Designing a minibinder against a bacterial DUF5615 domain-containing protein

The target, a DUF5615 domain-containing protein, has this sequence: MSIKFLLDENIPYALIDLLESRGFTVMHLKRIGKGGIRNGEVYEFAEKNKMWIITRDADFQNIKKFNTYNVAGIILIKLTLTKTDYLLKSLKRFLDKYNDKLSEKRLIIVEDYVVRVY

The starting design, a minibinder of 64 residues, has this one: QALSRKELLALVIEKIKEALGIQDVDEESILDFMLLEDGKERTLRIIYRQDKKEKTLTIDVSFQ

The predicted pose of the binder on its target:
């Protein structure tokens, strides 16, 4: 089954191109007119469409909420730099070697030099 | 607990020395590194330059 990503409104559009080049289906909340919706609504949308959420919002590391919603997974970006190129480099580095971690429901936290998989 | 960059770099240097059997590592030759943590699994990936070539070292640093 093809992996689908839902990008939170603050995630740079350039990540769409990276993910699509890897064969993934990608939606961006801002492009579909859902910018600014509440976190529960993001969870519900991702659950309905069986999507991985990519976000910078630390509320998404809440394990109880993660276990409550049947989303495909969550990637939480906790990088210290906000530049787009740094985000792209960090995610590309993860995807190049650990794409198999997306085959099951996971909470994945991407830090500057550590990726934590739960 | 998140490891600091300094702590990770120290681990990276230690593992390069062990893997290559050398006593000194030029920190400028370390181009990138990433630690993956998945339960008890810990995998350290290092990209470094040796003899003007980029090389990759992947090391299982898991706990027993």
């Amino acid at each position: 089954m093809s992996i689908k990503f839902l990008l939170d409104e603050n995630i740079p559009y350039a990540l769409i191109d990276l993910l699509e080049s890897r064969g993934f289906t990608v939606m961006h909340l801002k492009r579909i007119g859902k910018g600014g919706i509440r976190n529960g609504e993001v969870y519900e949308f991702a659950e309905k469409n069986k999507m991985w959420i990519i976000t910078r919002d630390a509320d998404f590391q809440n394990i109880k909420k993660f276990n409550t919603y049947n989303v495909a997974g969550i990637i939480l970006i906790k990088l210290t730099l906000t530049k787009t190129d740094y985000l792209l480099k960090s995610l590309k580095r993860f995807l190049d070697k650990y794409n198999d971690k997306l085959s099951e429901k996971r909470l994945i936290i991407v830090e500057d030099y550590v990726v934590r998989v739960y | 607990q998140a490891l600091s960059r300094k702590e990770l770099l120290a681990l990276v240097i230690e593992k390069i020395k062990e893997a290559l059997g050398i006593q000194d590592v030029d920190e400028e030759s370390i181009l990138d590194f990433m630690l993956l943590e998945d339960g008890k699994e810990r995998t350290l990936r290092i990209i470094y330059r040796q003899d003007k070539k980029e090389k990759t070292l992947t090391i299982d640093v898991s706990f027993q």

The site spans the target's strand residues Arg106 and Val114 to Val117, the loop residue Tyr113, and a helical stretch bearing Arg93, Phe94, Lys97, Tyr98 and Lys101. It offers greasy surface among positive charges, and the binder's first strand lies along it, paired backbone to backbone with the target. All structures and outcomes here come from computation, not from measurement. Each design is compared with the baseline, the best design up to that point.

1. Is it true that F33Y would leave binding unaffected? No, predicted binding rises. Position 33, on the binder's first strand, packs against the target's Tyr113 as either phenylalanine or tyrosine, and the added hydroxyl finds no evident partner. Elsewhere the binder's Arg5 leaves the target's Tyr113, and its Leu36 leaves Val115, so the contacts do not explain the gain. F33Y enters the baseline.

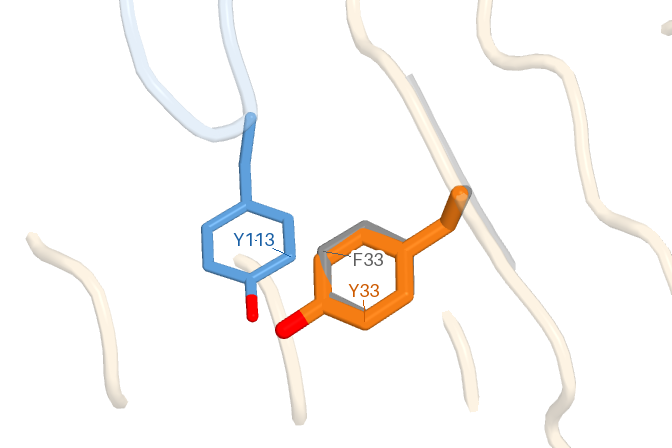
F33Y beside the target's Tyr113, with the old side chain in gray, the new one in orange and target residues in blue. Only one of the repeated predictions is pictured each time, with dashes for its possible hydrogen bonds; the discussion ignores those that don't recur across predictions.

2. Is L31N/Y33M an improvement or a regression over the baseline? A large regression, by prediction. Binder position 31, on the first strand, has no lasting hold on the target before or after. Met33 only grazes the target's Arg93 and Tyr113, and the binder's Asp38 loses its salt bridge to the target's Arg106. A flexible chain may be a poor substitute for a flat ring against Tyr113, though L31N could share the blame. The baseline stays.

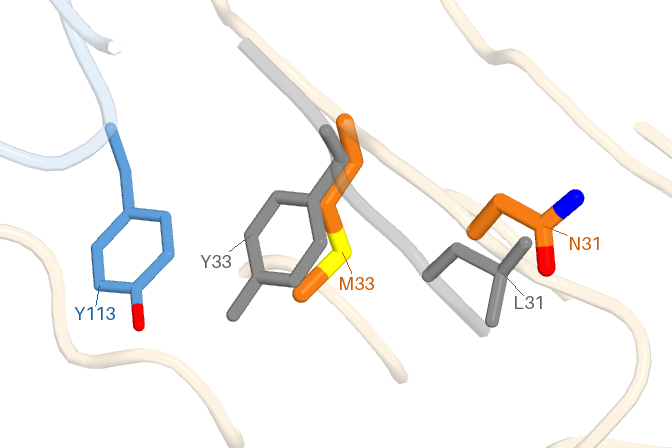
L31N/Y33M, shown with the target's Tyr113.

3. Is there any binding benefit from Y33R? None; it is predicted to be a severe liability. Where the binder's Tyr33 rested on the target's Tyr113, there is now no reliable model of the complex to inspect. Arginine gives up the aromatic ring and brings positive charge to an already positive site, and either could matter. Tyr33 stays.

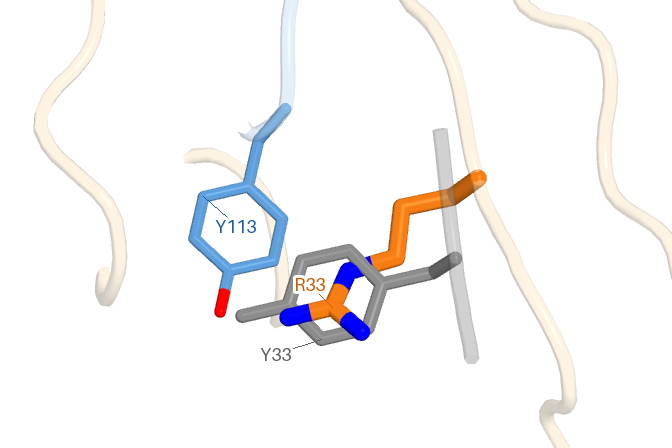
Y33R, shown with the target's Tyr113.

4. Would R5E/E41D leave binding unaffected? Yes, predicted binding is essentially unchanged. Arg5, on the binder's helix, only brushed the target's Asp112, and Glu5 now puts a like charge near it. On the binder's second strand, the shorter Asp41 loses the salt bridge that Glu41 made with the target's Lys101. Both look unfavorable, so these contacts may count for little, or the binder's Leu36 may compensate by regaining the target's Val115. Neither change is kept.

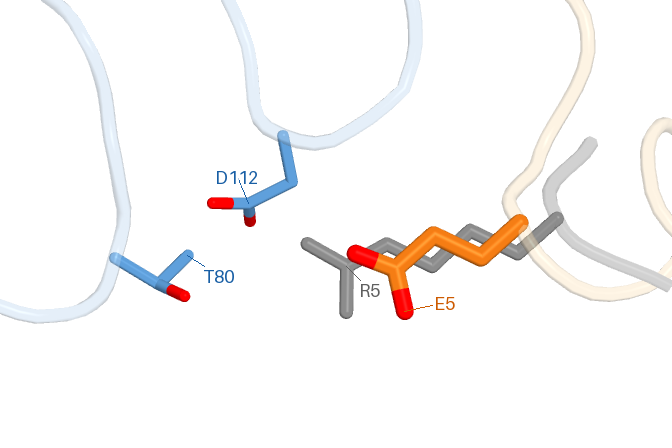
R5E, shown with the target's Thr80 and Asp112.

5. Does Y33F/M34Y improve on the baseline or fall behind it? It falls far behind in predicted binding. The binder's Phe33 still packs on the target's Tyr113. Its neighbor Met34 lay against the target's Arg93, Tyr98 and Val115; Tyr34 keeps Arg93 and Tyr98, trades Val115 for Tyr113, and hydrogen bonds to the Arg93 backbone. A rigid ring may fit here less well than pliable methionine, but Y33F also undoes an earlier gain, so M34Y cannot take all the blame. Both are dropped.

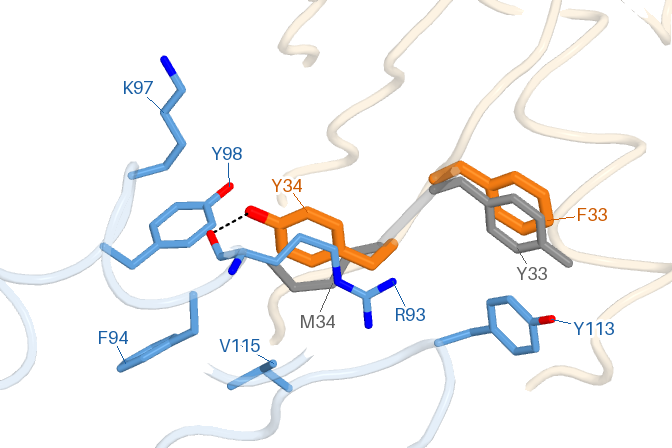
Y33F/M34Y among the target's Arg93, Phe94, Lys97, Tyr98, Tyr113 and Val115.

6. Any benefit from L31V/T43D? No predicted benefit, and no harm. Binder position 31 again makes no stable contact. On the second strand, Asp43 packs against the target's Tyr98, which Thr43 only skimmed, and the binder's Met34 picks up the target's Phe94. Added contact evidently need not make a better design, and the baseline stands.

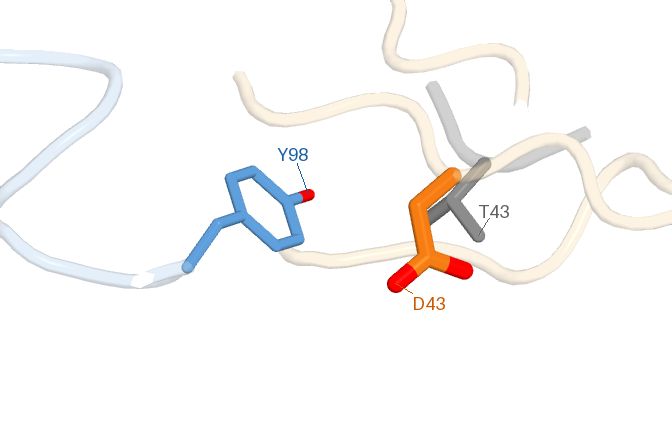
T43D, shown with the target's Tyr98.

7. Is it true that L36Y would make no difference? No, binding is predicted to drop. Leu36, on the binder's first strand, packed on the target's Tyr98 and Val117, whereas Tyr36 lies against Lys97, Tyr98 and Val115. Its neighbors rearrange: the binder's Met34 shifts from Tyr98 toward Tyr113 and Val114, and its Glu41 loses the salt bridge to Lys101. The ring seems too bulky for this spot, and Leu36 is retained.

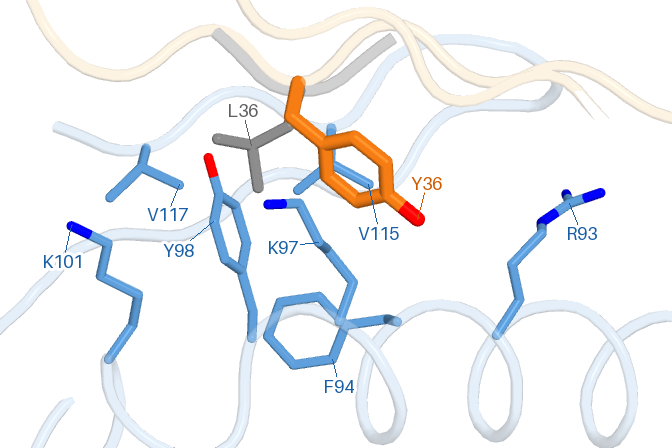
L36Y among the target's Arg93, Phe94, Lys97, Tyr98, Lys101, Val115 and Val117.

8. Is D32E/L35K a step forward or back? A long step back in the prediction. In the baseline, the binder's Asp32 forms a salt bridge with the target's Arg93, and its Leu35 makes backbone hydrogen bonds with Tyr113 and Val115. The new design yields no trustworthy placement on the target. A longer acid might misplace the bridge, or lysine might be unwelcome on this positive surface, but the two cannot be separated. Neither goes forward.

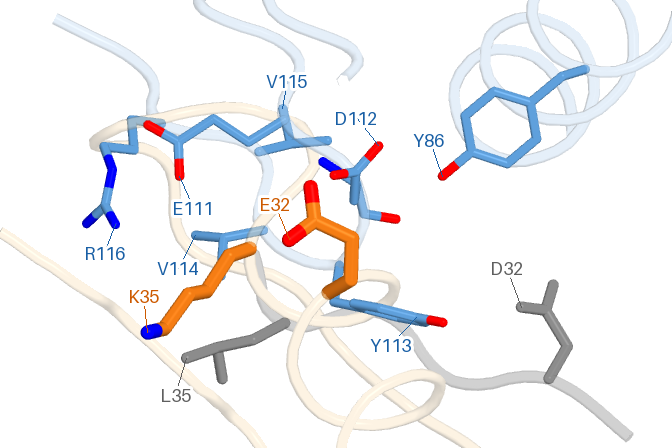
D32E/L35K laid onto the baseline's pose, with the target's Tyr86 and Glu111 through Arg116.

9. Does R5K/R45N bring any benefit? Yes, a predicted benefit. On the binder's helix, position 5 merely swaps a faint touch on the target's Asp112 for one on Tyr113. On the second strand, Arg45 packed against the target's Lys97; Asn45 keeps that contact, adds packing on Tyr98 and hydrogen bonds to it. Replacing a positive charge beside a lysine with a neutral amide is the likelier source of the gain, although neither change is tested alone. Both join the baseline.

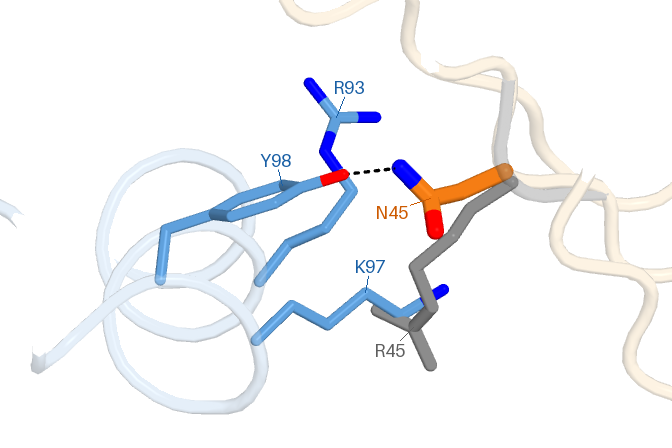
R45N, shown with the target's Arg93, Lys97 and Tyr98.

10. Would binding be indifferent to L35F? No, the computed binding falls. The binder's Phe35 preserves leucine's backbone hydrogen bonds to the target's Tyr113 and Val115, and even adds packing on Val114. The contacts offer no clear reason for the loss. Leu35 remains.

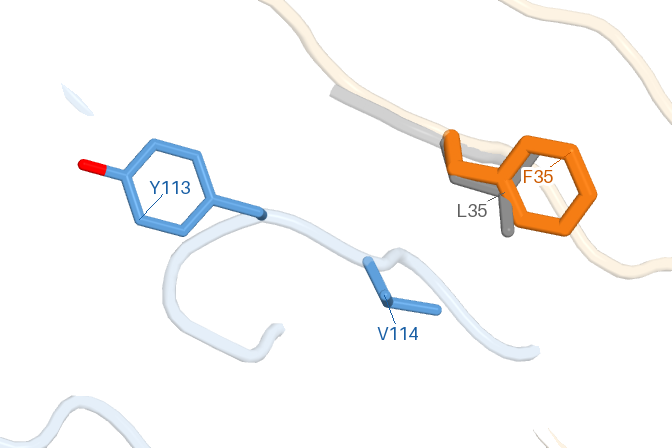
L35F, shown with the target's Tyr113 and Val114.

11. Is A2S an improvement or a regression? Neither; it is predicted to perform on par. Position 2 sits in a loop at the start of the binder, and alanine and serine alike only graze the target's Arg116. A small polar group probably has little to do so far out on the rim. The baseline is unchanged.

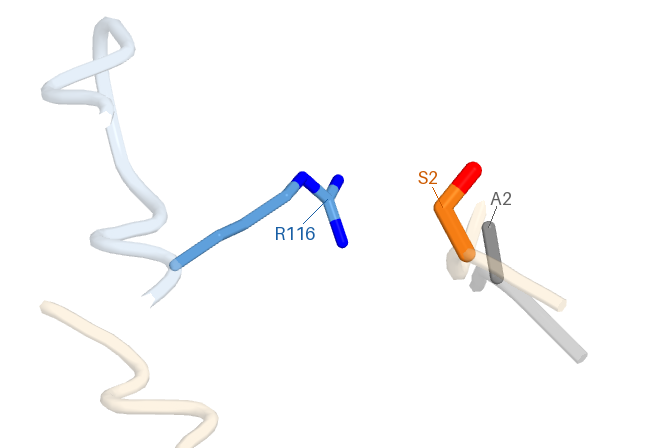
A2S, shown with the target's Arg116.

12. Is anything gained from L36R/D38N? Nothing; the pair is a major predicted liability. The binder's Leu36 was packing on the target's Tyr98 and Lys101, while its Asp38 formed salt bridges with Lys101 and Arg106 and touched Val117. No dependable bound arrangement emerges afterward. Adding a positive charge and removing a negative one plausibly both work against this basic patch, though their shares are unknown. Both are discarded.

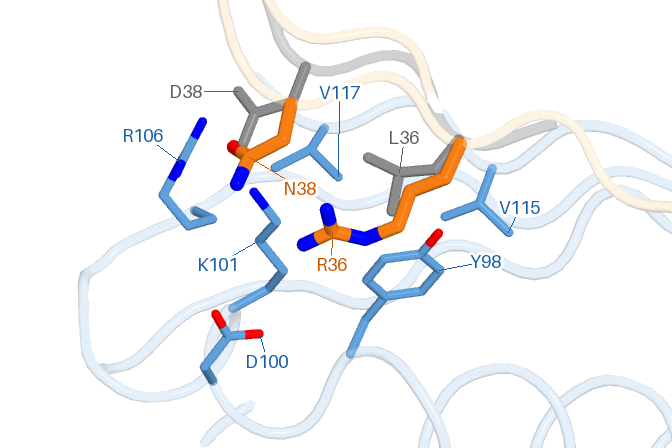
L36R/D38N laid onto the baseline's pose, with the target's Tyr98, Asp100, Lys101, Arg106, Val115 and Val117.

13. Is it true that L8V/N45S would leave binding as it is? No, predicted binding drops sharply. Leu8, on the binder's helix, packed against the target's Tyr113, but Val8 only just reaches Val114. The binder's Ser45 keeps the hydrogen bond to the target's Tyr98 while losing asparagine's packing on Lys97 and Tyr98. Both side chains shrink, and either may leave a gap that the binder's Lys5, now resting on Tyr113, does not make up for. The baseline holds.

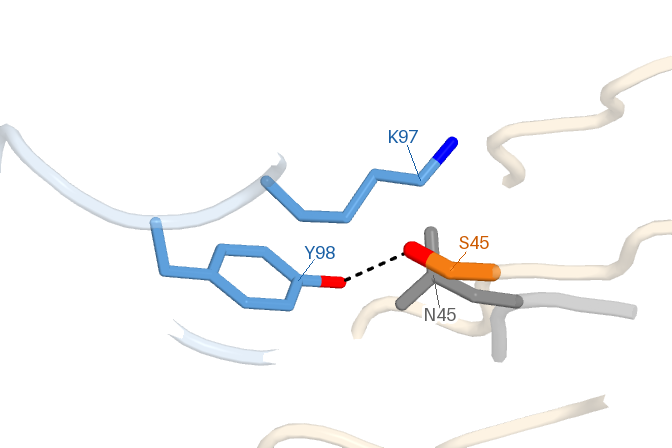
N45S, shown with the target's Lys97 and Tyr98.

14. Does A2S/L36V do better or worse than the baseline? Better, in the prediction. The binder's Ser2 still only brushes the target's Arg116. Its Val36 packs on the target's Phe94 and Tyr98, where Leu36 touched Tyr98 and Lys101, and its Asn45 gains a hydrogen bond to Lys97. Since A2S alone made no difference on this same baseline, L36V probably deserves the credit. Valine is compact and favors strands, so it may seat more snugly than leucine or tyrosine. Both changes are carried forward.

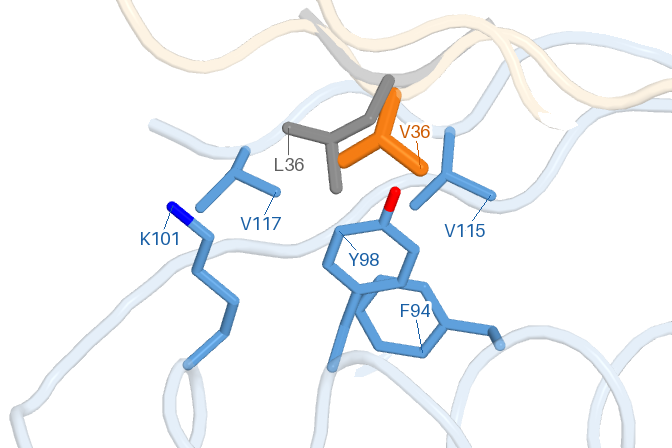
L36V among the target's Phe94, Tyr98, Lys101, Val115 and Val117.

15. Any benefit from L35D/E41L? None; predicted binding suffers greatly. The binder's Asp35 maintains the backbone pairing with the target's Tyr113 and Val115 and packs on Val114. Its Leu41 cannot form Glu41's salt bridge to Lys101, and its Tyr33 loses a backbone hydrogen bond to Arg93. Because the Lys101 bridge went at no evident cost in design 4, suspicion leans toward aspartate, a poor strand former, now set against a greasy valine. That remains an inference, and neither change is kept.

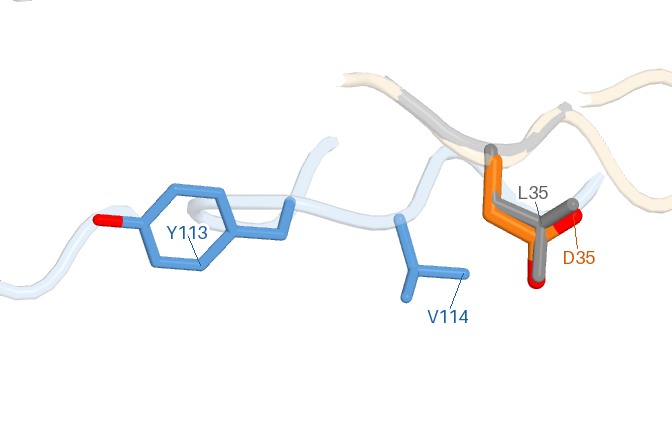
L35D, shown with the target's Tyr113 and Val114.

16. Would D32W/L35V leave binding unaffected? No, it is predicted to weaken. The binder's Trp32 spreads over the target's Tyr86, Lys89, Ser90 and Arg93 and hydrogen bonds to Ser90, but gives up Asp32's salt bridge to Arg93. Val35 keeps the backbone pairing and touches the target's Val114. Elsewhere, the binder's Tyr33 loses its hydrogen bond to Arg93, Met34 its packing on Tyr98, and Asn45 its hydrogen bond to Lys97. The large ring may displace the strand, though L35V could also contribute. The baseline stays.

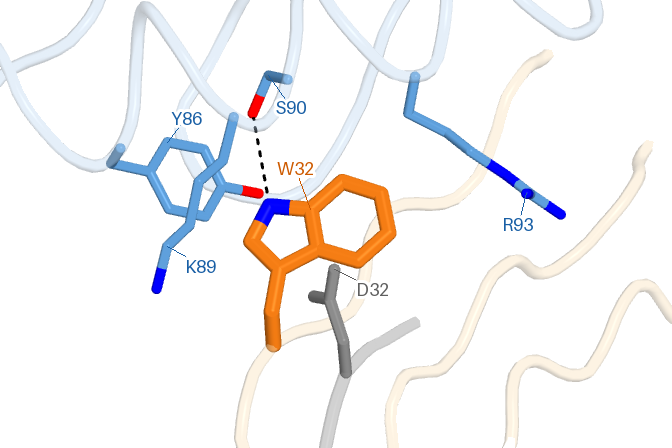
D32W among the target's Tyr86, Lys89, Ser90 and Arg93.

The best overall is design 14, which carries A2S/R5K/F33Y/L36V/R45N. It is predicted to bind far better than the start, and its interface is modelled with confidence.

Its sequence is: QSLSKKELLALVIEKIKEALGIQDVDEESILDYMLVEDGKERTLNIIYRQDKKEKTLTIDVSFQ

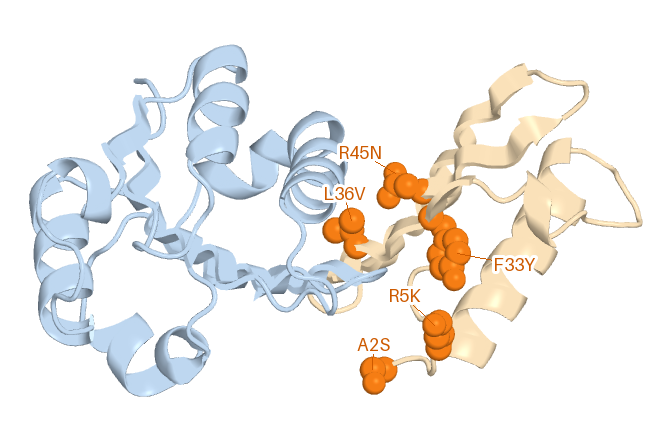
The whole final complex, with the target in pale blue, the binder in pale orange and the side chains that differ from the start as orange spheres.

What, then, does this target want? The predictions favor a binder strand whose positions 35 and 37 pair backbone to backbone with the target's Tyr113, Val115 and Val117. Along that strand they favor tyrosine at 33 against the target's Tyr113, flexible methionine at 34 among Arg93, Phe94, Tyr98 and Val115, leucine at 35, and compact valine at 36 against Phe94 and Tyr98. From the binder's helix, Leu8 also covers the target's Tyr113.

Around this core, the favored design meets positive charge with acids: binder Asp32 with target Arg93, Glu37 with Arg116, and Asp38 with Lys101 and Arg106, though none is tested alone. Neutral asparagine at binder position 45 hydrogen bonds to the target's Lys97 and Tyr98. Binder positions 2, 5 and 43 appear more forgiving, and Glu41's salt bridge may be dispensable.

The predictions disfavor arginine at binder position 33 and aromatic rings at 35 or 36. On the weaker evidence of paired changes, they also disfavor charges at 35, arginine at 36, bulky rings at 32 or 34, and smaller side chains at 8 or 45.